How do you grip a surface that mixes tryptophans and methionines with acidic and basic side chains? A binder has to cover the greasy patches while finding partners for the charges beside them. That is the problem posed by this site on a DUF3788 domain-containing protein from Bacillota.

Target sequence: MIDLQDRNHIPSMEELEDLIRNPLFGKFCLEMEQRYGVCGKPEFSRCDWERGWNLKFKKSGKSLCVIYPRENYITVMVVVGAKEKGTVEEQLLELSPLLQDVYHHTKEGNGQRWLMIDLEDEGNVYRDVLKLIDIRYQCR

Starting nanobody (VHH): QLQLVESGGGLVQAGGSLRLSCTASGSAFYMGWFRQGPGKEREFVAYIRWTGSRIYYADSVKGRFTISRDNAKNTLYLQMNSLKSEDTAVYYCAASEDGPFGDVVWGKGTRVTVSS

A model of the two together, with the target as the first chain:
Amino acid sequence: MIDLQDRNHIPSMEELEDLIRNPLFGKFCLEMEQRYGVCGKPEFSRCDWERGWNLKFKKSGKSLCVIYPRENYITVMVVVGAKEKGTVEEQLLELSPLLQDVYHHTKEGNGQRWLMIDLEDEGNVYRDVLKLIDIRYQCR
Amino acid sequence: QLQLVESGGGLVQAGGSLRLSCTASGSAFYMGWFRQGPGKEREFVAYIRWTGSRIYYADSVKGRFTISRDNAKNTLYLQMNSLKSEDTAVYYCAASEDGPFGDVVWGKGTRVTVSS
């Protein structure tokens, strides 16, 4: 099993798939490629709460989301900034209760919310995270 | 502004147990424990996210430490079992209100000393 704390070993997609052990991960990555033509790039973070290798999806210099690998699920971070806020809030009541809860309990920092959303399957939360990412993509 | 007050530190023999408490003036998206041992940098120990269902431990404490919350009291606990001399440190309660990249609020710390 790979060590996501080892900054000298960049994880491969196969190694991440073996760690996560959930087919939603590969499917999510394929969806990002199909929708936006982007592949995830491994990045090592030294932040206090989420240290280690993660997988960053960027298009034209803008971060669309970040995947934090977990065992049996993933955490997806999506930024809601000033440009996205109005659109997200207009649609918020149509999103799953988990996403509404995450949004309301994530305080703005420097005009942005860093939404940390856990995906365990391809159900309603998965669909709604893709909606948030699309808002992030379109608000350029 | 969020305030954090730790308690429960002390002297304990190796193999023993100790429970730390942290009372917060409000809720936060991340709440957890860090520690700083003699001559070392501060390191992550454990955290719990607001959803209450996601708990994370440093590998060095997995299976020995348990983090938990009191319902609605905004009190965080760290149950420390099977203590080793390497666990000797000042333990800090920490919190962030705005995700993994936001400002971290730190408590003053509580000292834990594990003697052999």

Nothing here is measured: the structures are modelled, and each effect on binding is a computational judgment of the interface. Numbering runs sequentially along each chain, with no antibody scheme, and residues are the binder's unless marked as the target's. Each step mutates the parent sequence, meaning the best design so far, and only improvements carry forward.

At the start, Tyr30, Phe34, Tyr47, Ala94, Ser96 and Val104 surround Trp49 on a target loop. Arg49 and Arg54 pair with Asp118 on a target strand, while residues 97 to 101 lie near target Lys107, Trp114 and Met116.

Step 1. Under W50H and R54H, predicted binding is worse. His50 still rests against the target's helical His105 but lacks tryptophan's hydrogen bond to it. His54 stays on target Tyr73 and gives up the salt bridges to target Asp118 and Glu120. A short, mostly neutral histidine is probably a poor partner for those acids, though either mutation could be responsible.

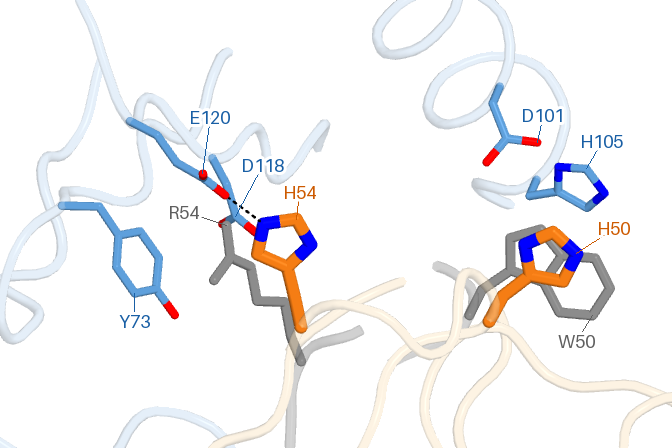
R54H and W50H, with old side chains in gray, new ones in orange, and target Tyr73, Asp101, His105, Asp118 and Glu120 in blue. These views use one predicted model apiece and draw its polar contacts as dashes; only those that persist from model to model count as bonds in the text.

Step 2. The W50L, E97T variant is modelled as about as good a binder as the parent sequence. Leu50 only grazes target His105, and Thr97 drops the salt bridge to target Lys107. Neither original interaction seems essential.

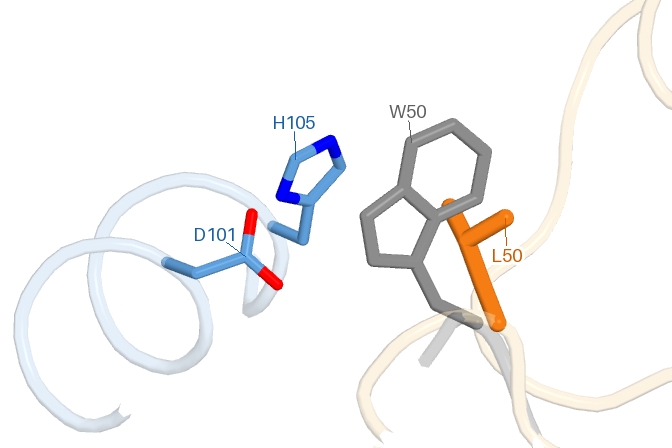
W50L beside target Asp101 and His105.

Step 3. For G32F with V104W, computed affinity is far lower. Gly32 only skirted target Trp49, while Val104 sat against it. The variant has no reliable binding pose, so its contacts cannot be read. Two large rings may crowd the space that the target's tryptophan needs.

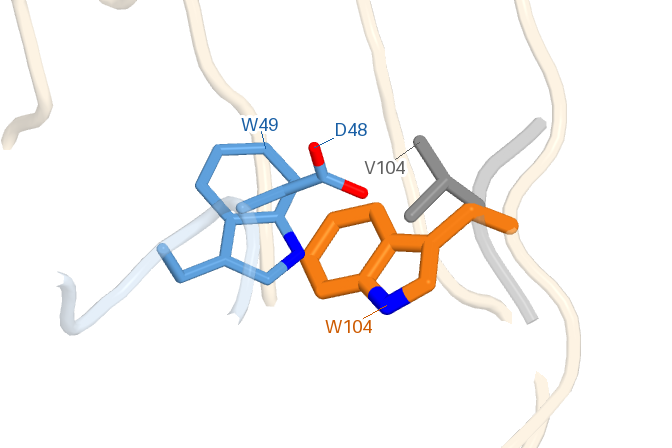
V104W near target Asp48 and Trp49, with the variant laid onto the earlier design's pose.

Step 4. Given G52Q and D98Y, the variant is expected to surpass the parent sequence, and both mutations carry forward. Gly52 had no consistent partner, whereas Gln52 reaches the target's helical Leu98 and its Asp118, hydrogen bonding to the latter's backbone. Asp98 hardly met the target loop of Lys107, Glu108 and Gly109, but Tyr98 lies along it. Elsewhere, Tyr47 gains a hydrogen bond to the backbone of target Trp49, and Trp50 loses its own to target His105. Both mutations add contact, so this step cannot divide the credit.

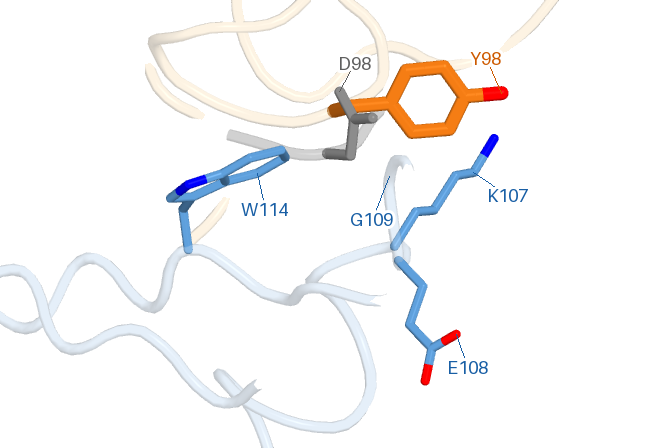
D98Y with target Lys107, Glu108, Gly109 and Trp114.

Step 5. With Y98G, the binder is predicted to grip about the same. Glycine surrenders most of the ring's contact with the loop, while Glu97 gains a backbone-to-backbone hydrogen bond with target Lys107. Either that compensates or the ring contributes little here. Tyr98 stays.

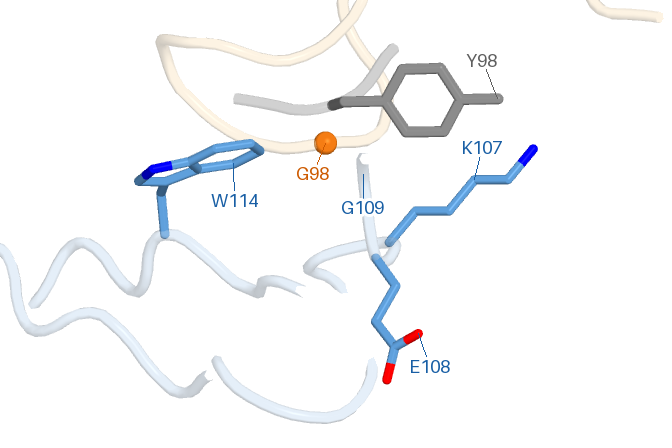
Y98G alongside target Lys107, Glu108, Gly109 and Trp114.

Step 6. Under Y98F and F101G, modelled binding is essentially unaffected. Phe98 covers the same loop as tyrosine and also reaches target Trp114. Gly101 loses the contacts Phe101 made with target Met77 and Trp114, and Ser27 picks up hydrogen bonds to target Lys107. Removing an aromatic from a hydrophobic patch often costs something, so the gains may be masking a loss.

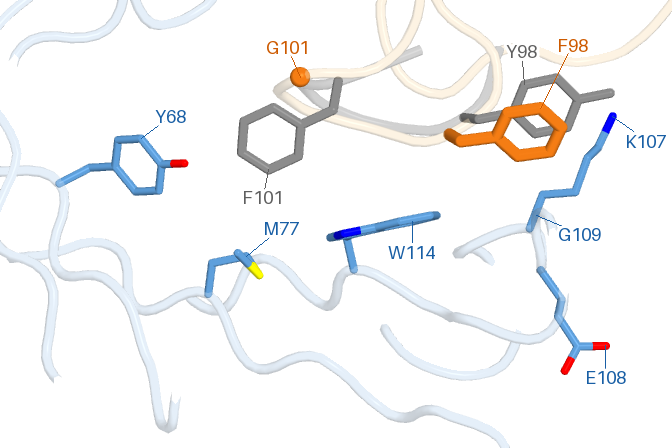
Y98F and F101G among target Tyr68, Met77, Lys107, Glu108, Gly109 and Trp114.

Step 7. E97M gives a predicted binder on a par with the parent sequence. Neutral methionine cannot keep the salt bridge to target Lys107 and scarcely reaches it. As in step 2, the pair looks dispensable, perhaps because water competes well for charges on a loop.

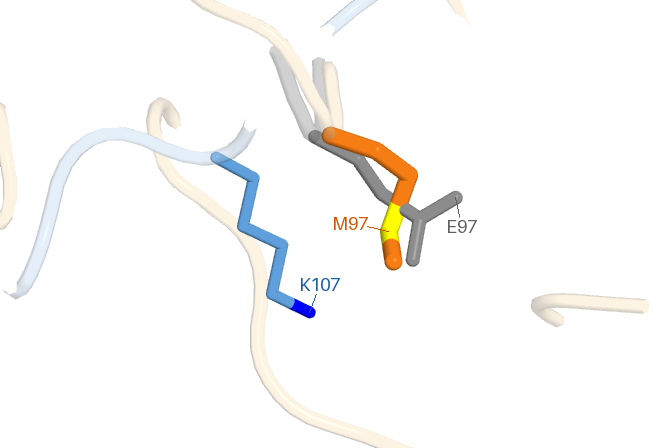
E97M next to target Lys107.

Step 8. The R49H, A94G variant's computed affinity is lower. Arg49 lay on target Met116 and paired with target Asp118, despite the like charge of target Arg70 nearby. His49 makes no lasting contact, and Gly94 lacks the methyl group that met target Trp49. Gln52 also loses its hydrogen bond and its contact with target Leu98. Two parts of the interface change at once, and either could explain the decline.

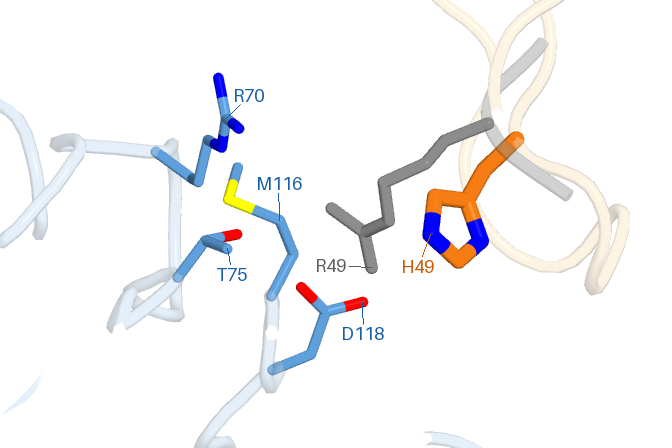
R49H with target Arg70, Thr75, Met116 and Asp118.

Step 9. Given Q52G and F101P, the variant is expected to fall short of the parent sequence. Gly52 abandons target Leu98 and Asp118, and neighboring Thr51 comes off target Val102. Pro101 retains target Trp114 but not target Met77. Since losing Phe101 was tolerated in step 6, I suspect position 52, although proline could also distort the binder's loop.

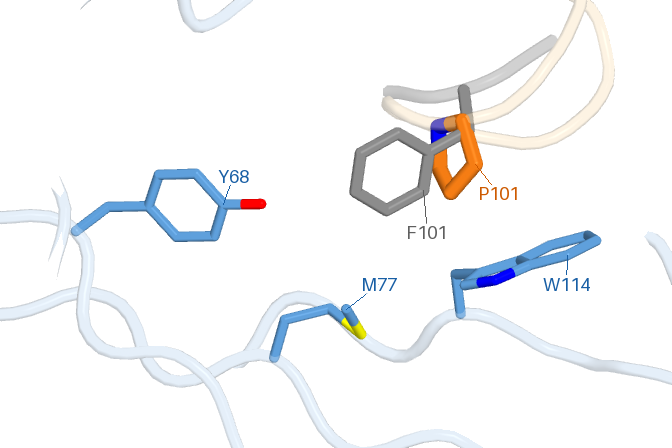
F101P near target Tyr68, Met77 and Trp114.

Step 10. With Y98Q, the modelled grip is about the same. Glutamine follows target Lys107, Glu108 and Gly109 as tyrosine did, and adds target Trp114. A long polar side chain can apparently stand in for the ring.

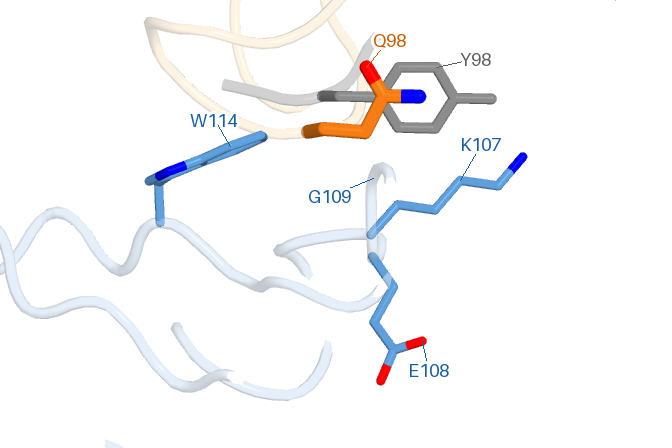
Y98Q beside target Lys107, Glu108, Gly109 and Trp114.

Step 11. Under R54K and P100E, predicted binding is worse. Lys54 keeps the salt bridge to target Glu120 but loses the one to target Asp118, along with the contact with target Tyr73. Arginine's broad, flat guanidinium is probably better at spanning that group. Glu100 trades proline's contact with target Met116 for target Cys47, Glu50 and Tyr68. It hydrogen bonds to the tyrosine but puts one negative charge beside another, so both mutations are plausible culprits.

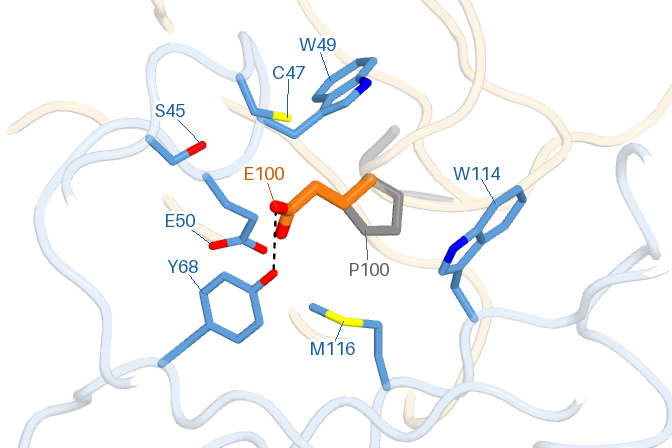
P100E amid target residues including Cys47, Glu50, Tyr68 and Met116.

Step 12. The R49Q, E97D variant is modelled as a far worse binder than the parent sequence. Gln49 leaves target Met116 and only brushes target Asp118, with no charge to pair with it. Asp97 preserves the salt bridge to target Lys107 and adds a backbone hydrogen bond. Position 97 has tolerated more drastic changes, so losing Arg49 is the likelier cause, though it is not tested alone.

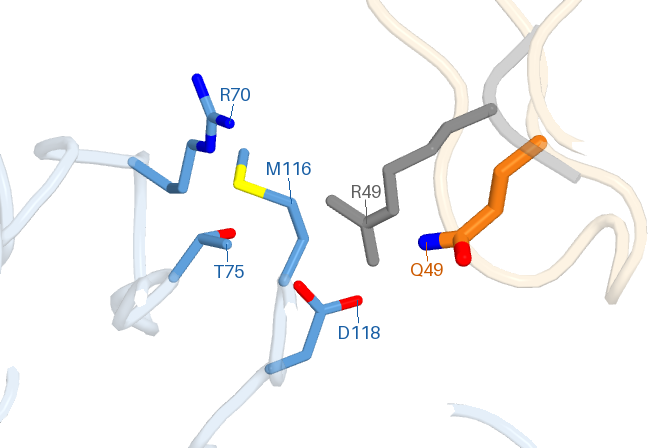
R49Q among target Arg70, Thr75, Met116 and Asp118.

Step 13. Computed affinity for Q52R is lower. Arginine makes no stable contact where glutamine engaged target Leu98 and the backbone of target Asp118, and Thr51 again leaves target Val102. This single mutation suggests that glutamine's fit matters, and that a nearby acid does not guarantee a place for another positive charge.

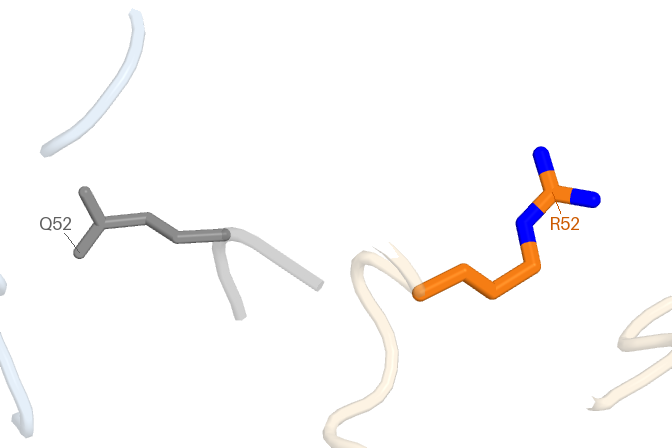
Q52R, with the old binder laid onto the new pose and no target residue close enough to draw.

Step 14. Given V104T, the variant is expected to outdo the parent sequence, and it takes over that role. Valine offered only packing against target Asp48 and Trp49. Threonine, of nearly the same shape, stays on the tryptophan and hydrogen bonds to both, so its hydroxyl seems to suit this partly polar spot. Other hydrogen bonds rearrange: Tyr47 switches from the backbone of target Trp49 to that of target Glu50, Ser96 loses its bond to target Trp49, and Ser27 and Tyr56 gain bonds to target Lys107 and Arg70, respectively.

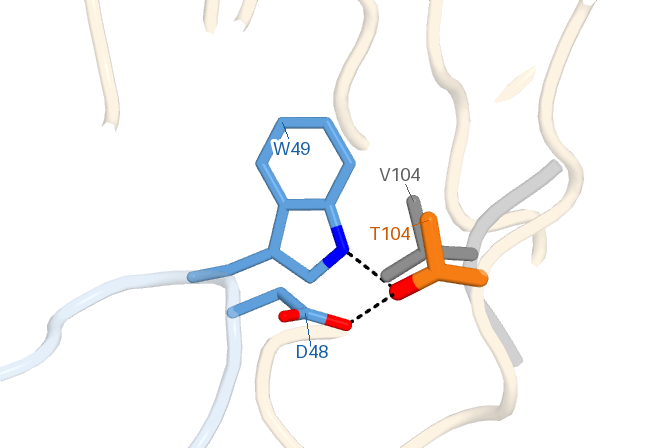
V104T with target Asp48 and Trp49.

Step 15. With Y56W, the binder is predicted to hold on about equally well. Tyr56 leaned on target Arg70 and hydrogen bonded to it, while Trp56 only skims target Glu50 and Arg70. That hydrogen bond apparently carries little weight.

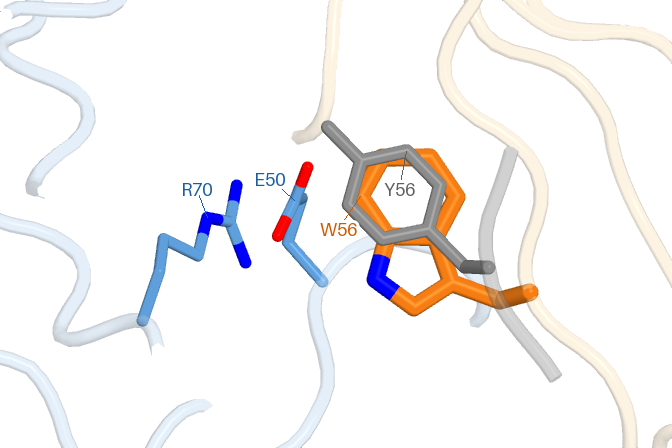
Y56W near target Glu50 and Arg70.

Step 16. Under Y98N, modelled binding is worse. Asparagine keeps tyrosine's contacts with target Glu108, Gly109 and Trp114 but lets go of target Lys107, which also loses its hydrogen bond with the binder's Ser27 backbone. Size alone is no explanation, because glycine was tolerated, albeit in an earlier parent sequence. The contacts do not fully account for the difference.

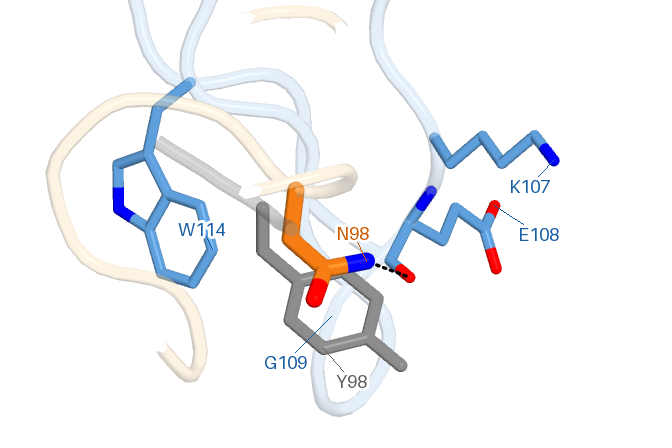
Y98N next to target Lys107, Glu108, Gly109 and Trp114.

Step 17. Y30V is predicted to make a far worse binder. Tyr30 lay against target Trp49 and Glu50 and hydrogen bonded to the glutamate, whereas valine reaches only the tryptophan. Tyr47 also loses its bond to the backbone of target Glu50, and Arg49 slips off target Met116. Tyrosine probably suits this position because it offers both a ring for the tryptophan and a hydroxyl for the acid.

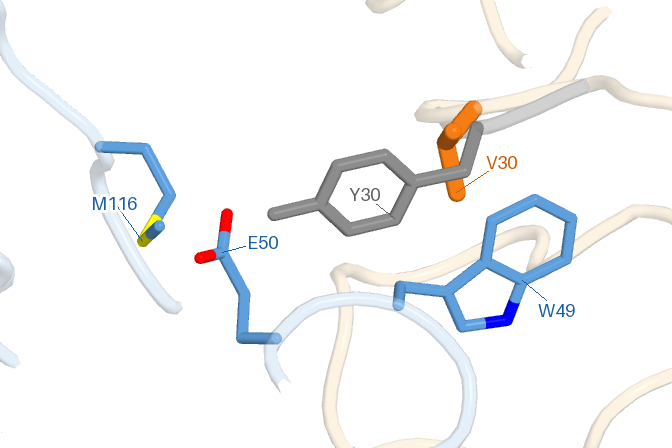
Y30V beside target Trp49, Glu50 and Met116.

Step 18. The A28V variant's computed affinity is higher, and the mutation is kept. Neither alanine nor valine consistently touches the target. Elsewhere, Ser27 loses its backbone hydrogen bond to target Lys107, and Trp50 leaves target His105. The contacts do not explain the gain, and an effect on the shape of the binder's loop is only a guess.

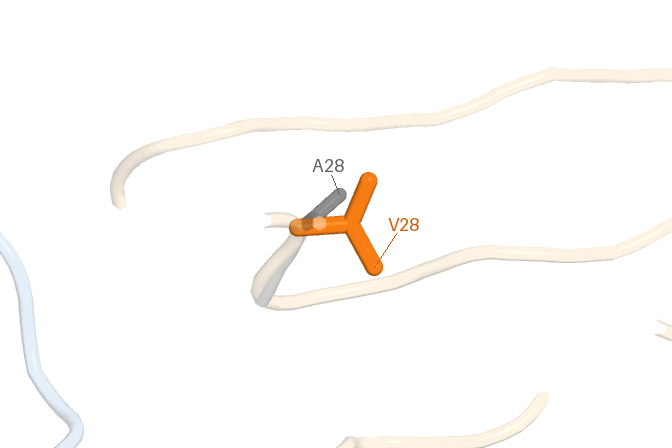
A28V, with no target residue near enough to be drawn.

The best design overall carries A28V, G52Q, D98Y and V104T. It is predicted to bind far better than the start, with a confidently modelled interface.

Final sequence: QLQLVESGGGLVQAGGSLRLSCTASGSVFYMGWFRQGPGKEREFVAYIRWTQSRIYYADSVKGRFTISRDNAKNTLYLQMNSLKSEDTAVYYCAASEYGPFGDTVWGKGTRVTVSS

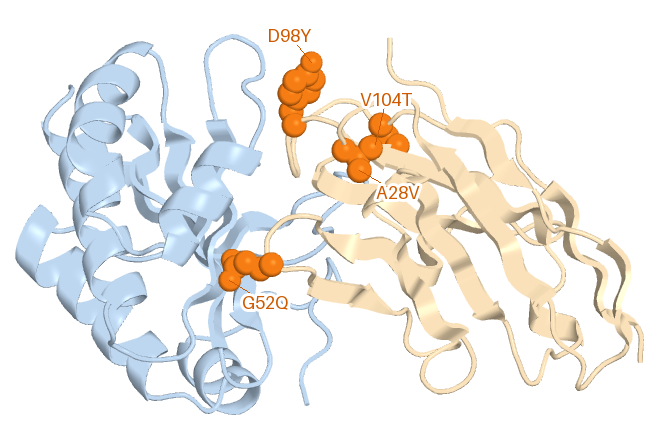
The whole final complex, with the target in pale blue, the binder in pale orange and side chains that differ from the start as orange spheres.

So what does this target want? The predictions favor enclosing its Trp49 while offering hydrogen bonds to the flanking acidic residues. Tyr30 and Thr104 have the clearest support from single mutations, with Phe34, Tyr47, Ala94 and Ser96 completing the enclosure. Around target Asp118, the predictions favor a neutral glutamine at 52 that can reach the backbone, plus arginines at 49 and 54, though the case for the arginines rests on paired mutations.

Positions 50, 56 and 97 look forgiving. Position 98 accepts tyrosine, phenylalanine, glutamine or glycine, and valine is preferred to alanine at 28 for unclear reasons. The predictions disfavor valine at 30, arginine at 52 and asparagine at 98. With less certainty about the individual culprit, they also argue against replacing either arginine, putting an acid at 100 beside target Glu50, or adding bulky rings at 32 and 104 together.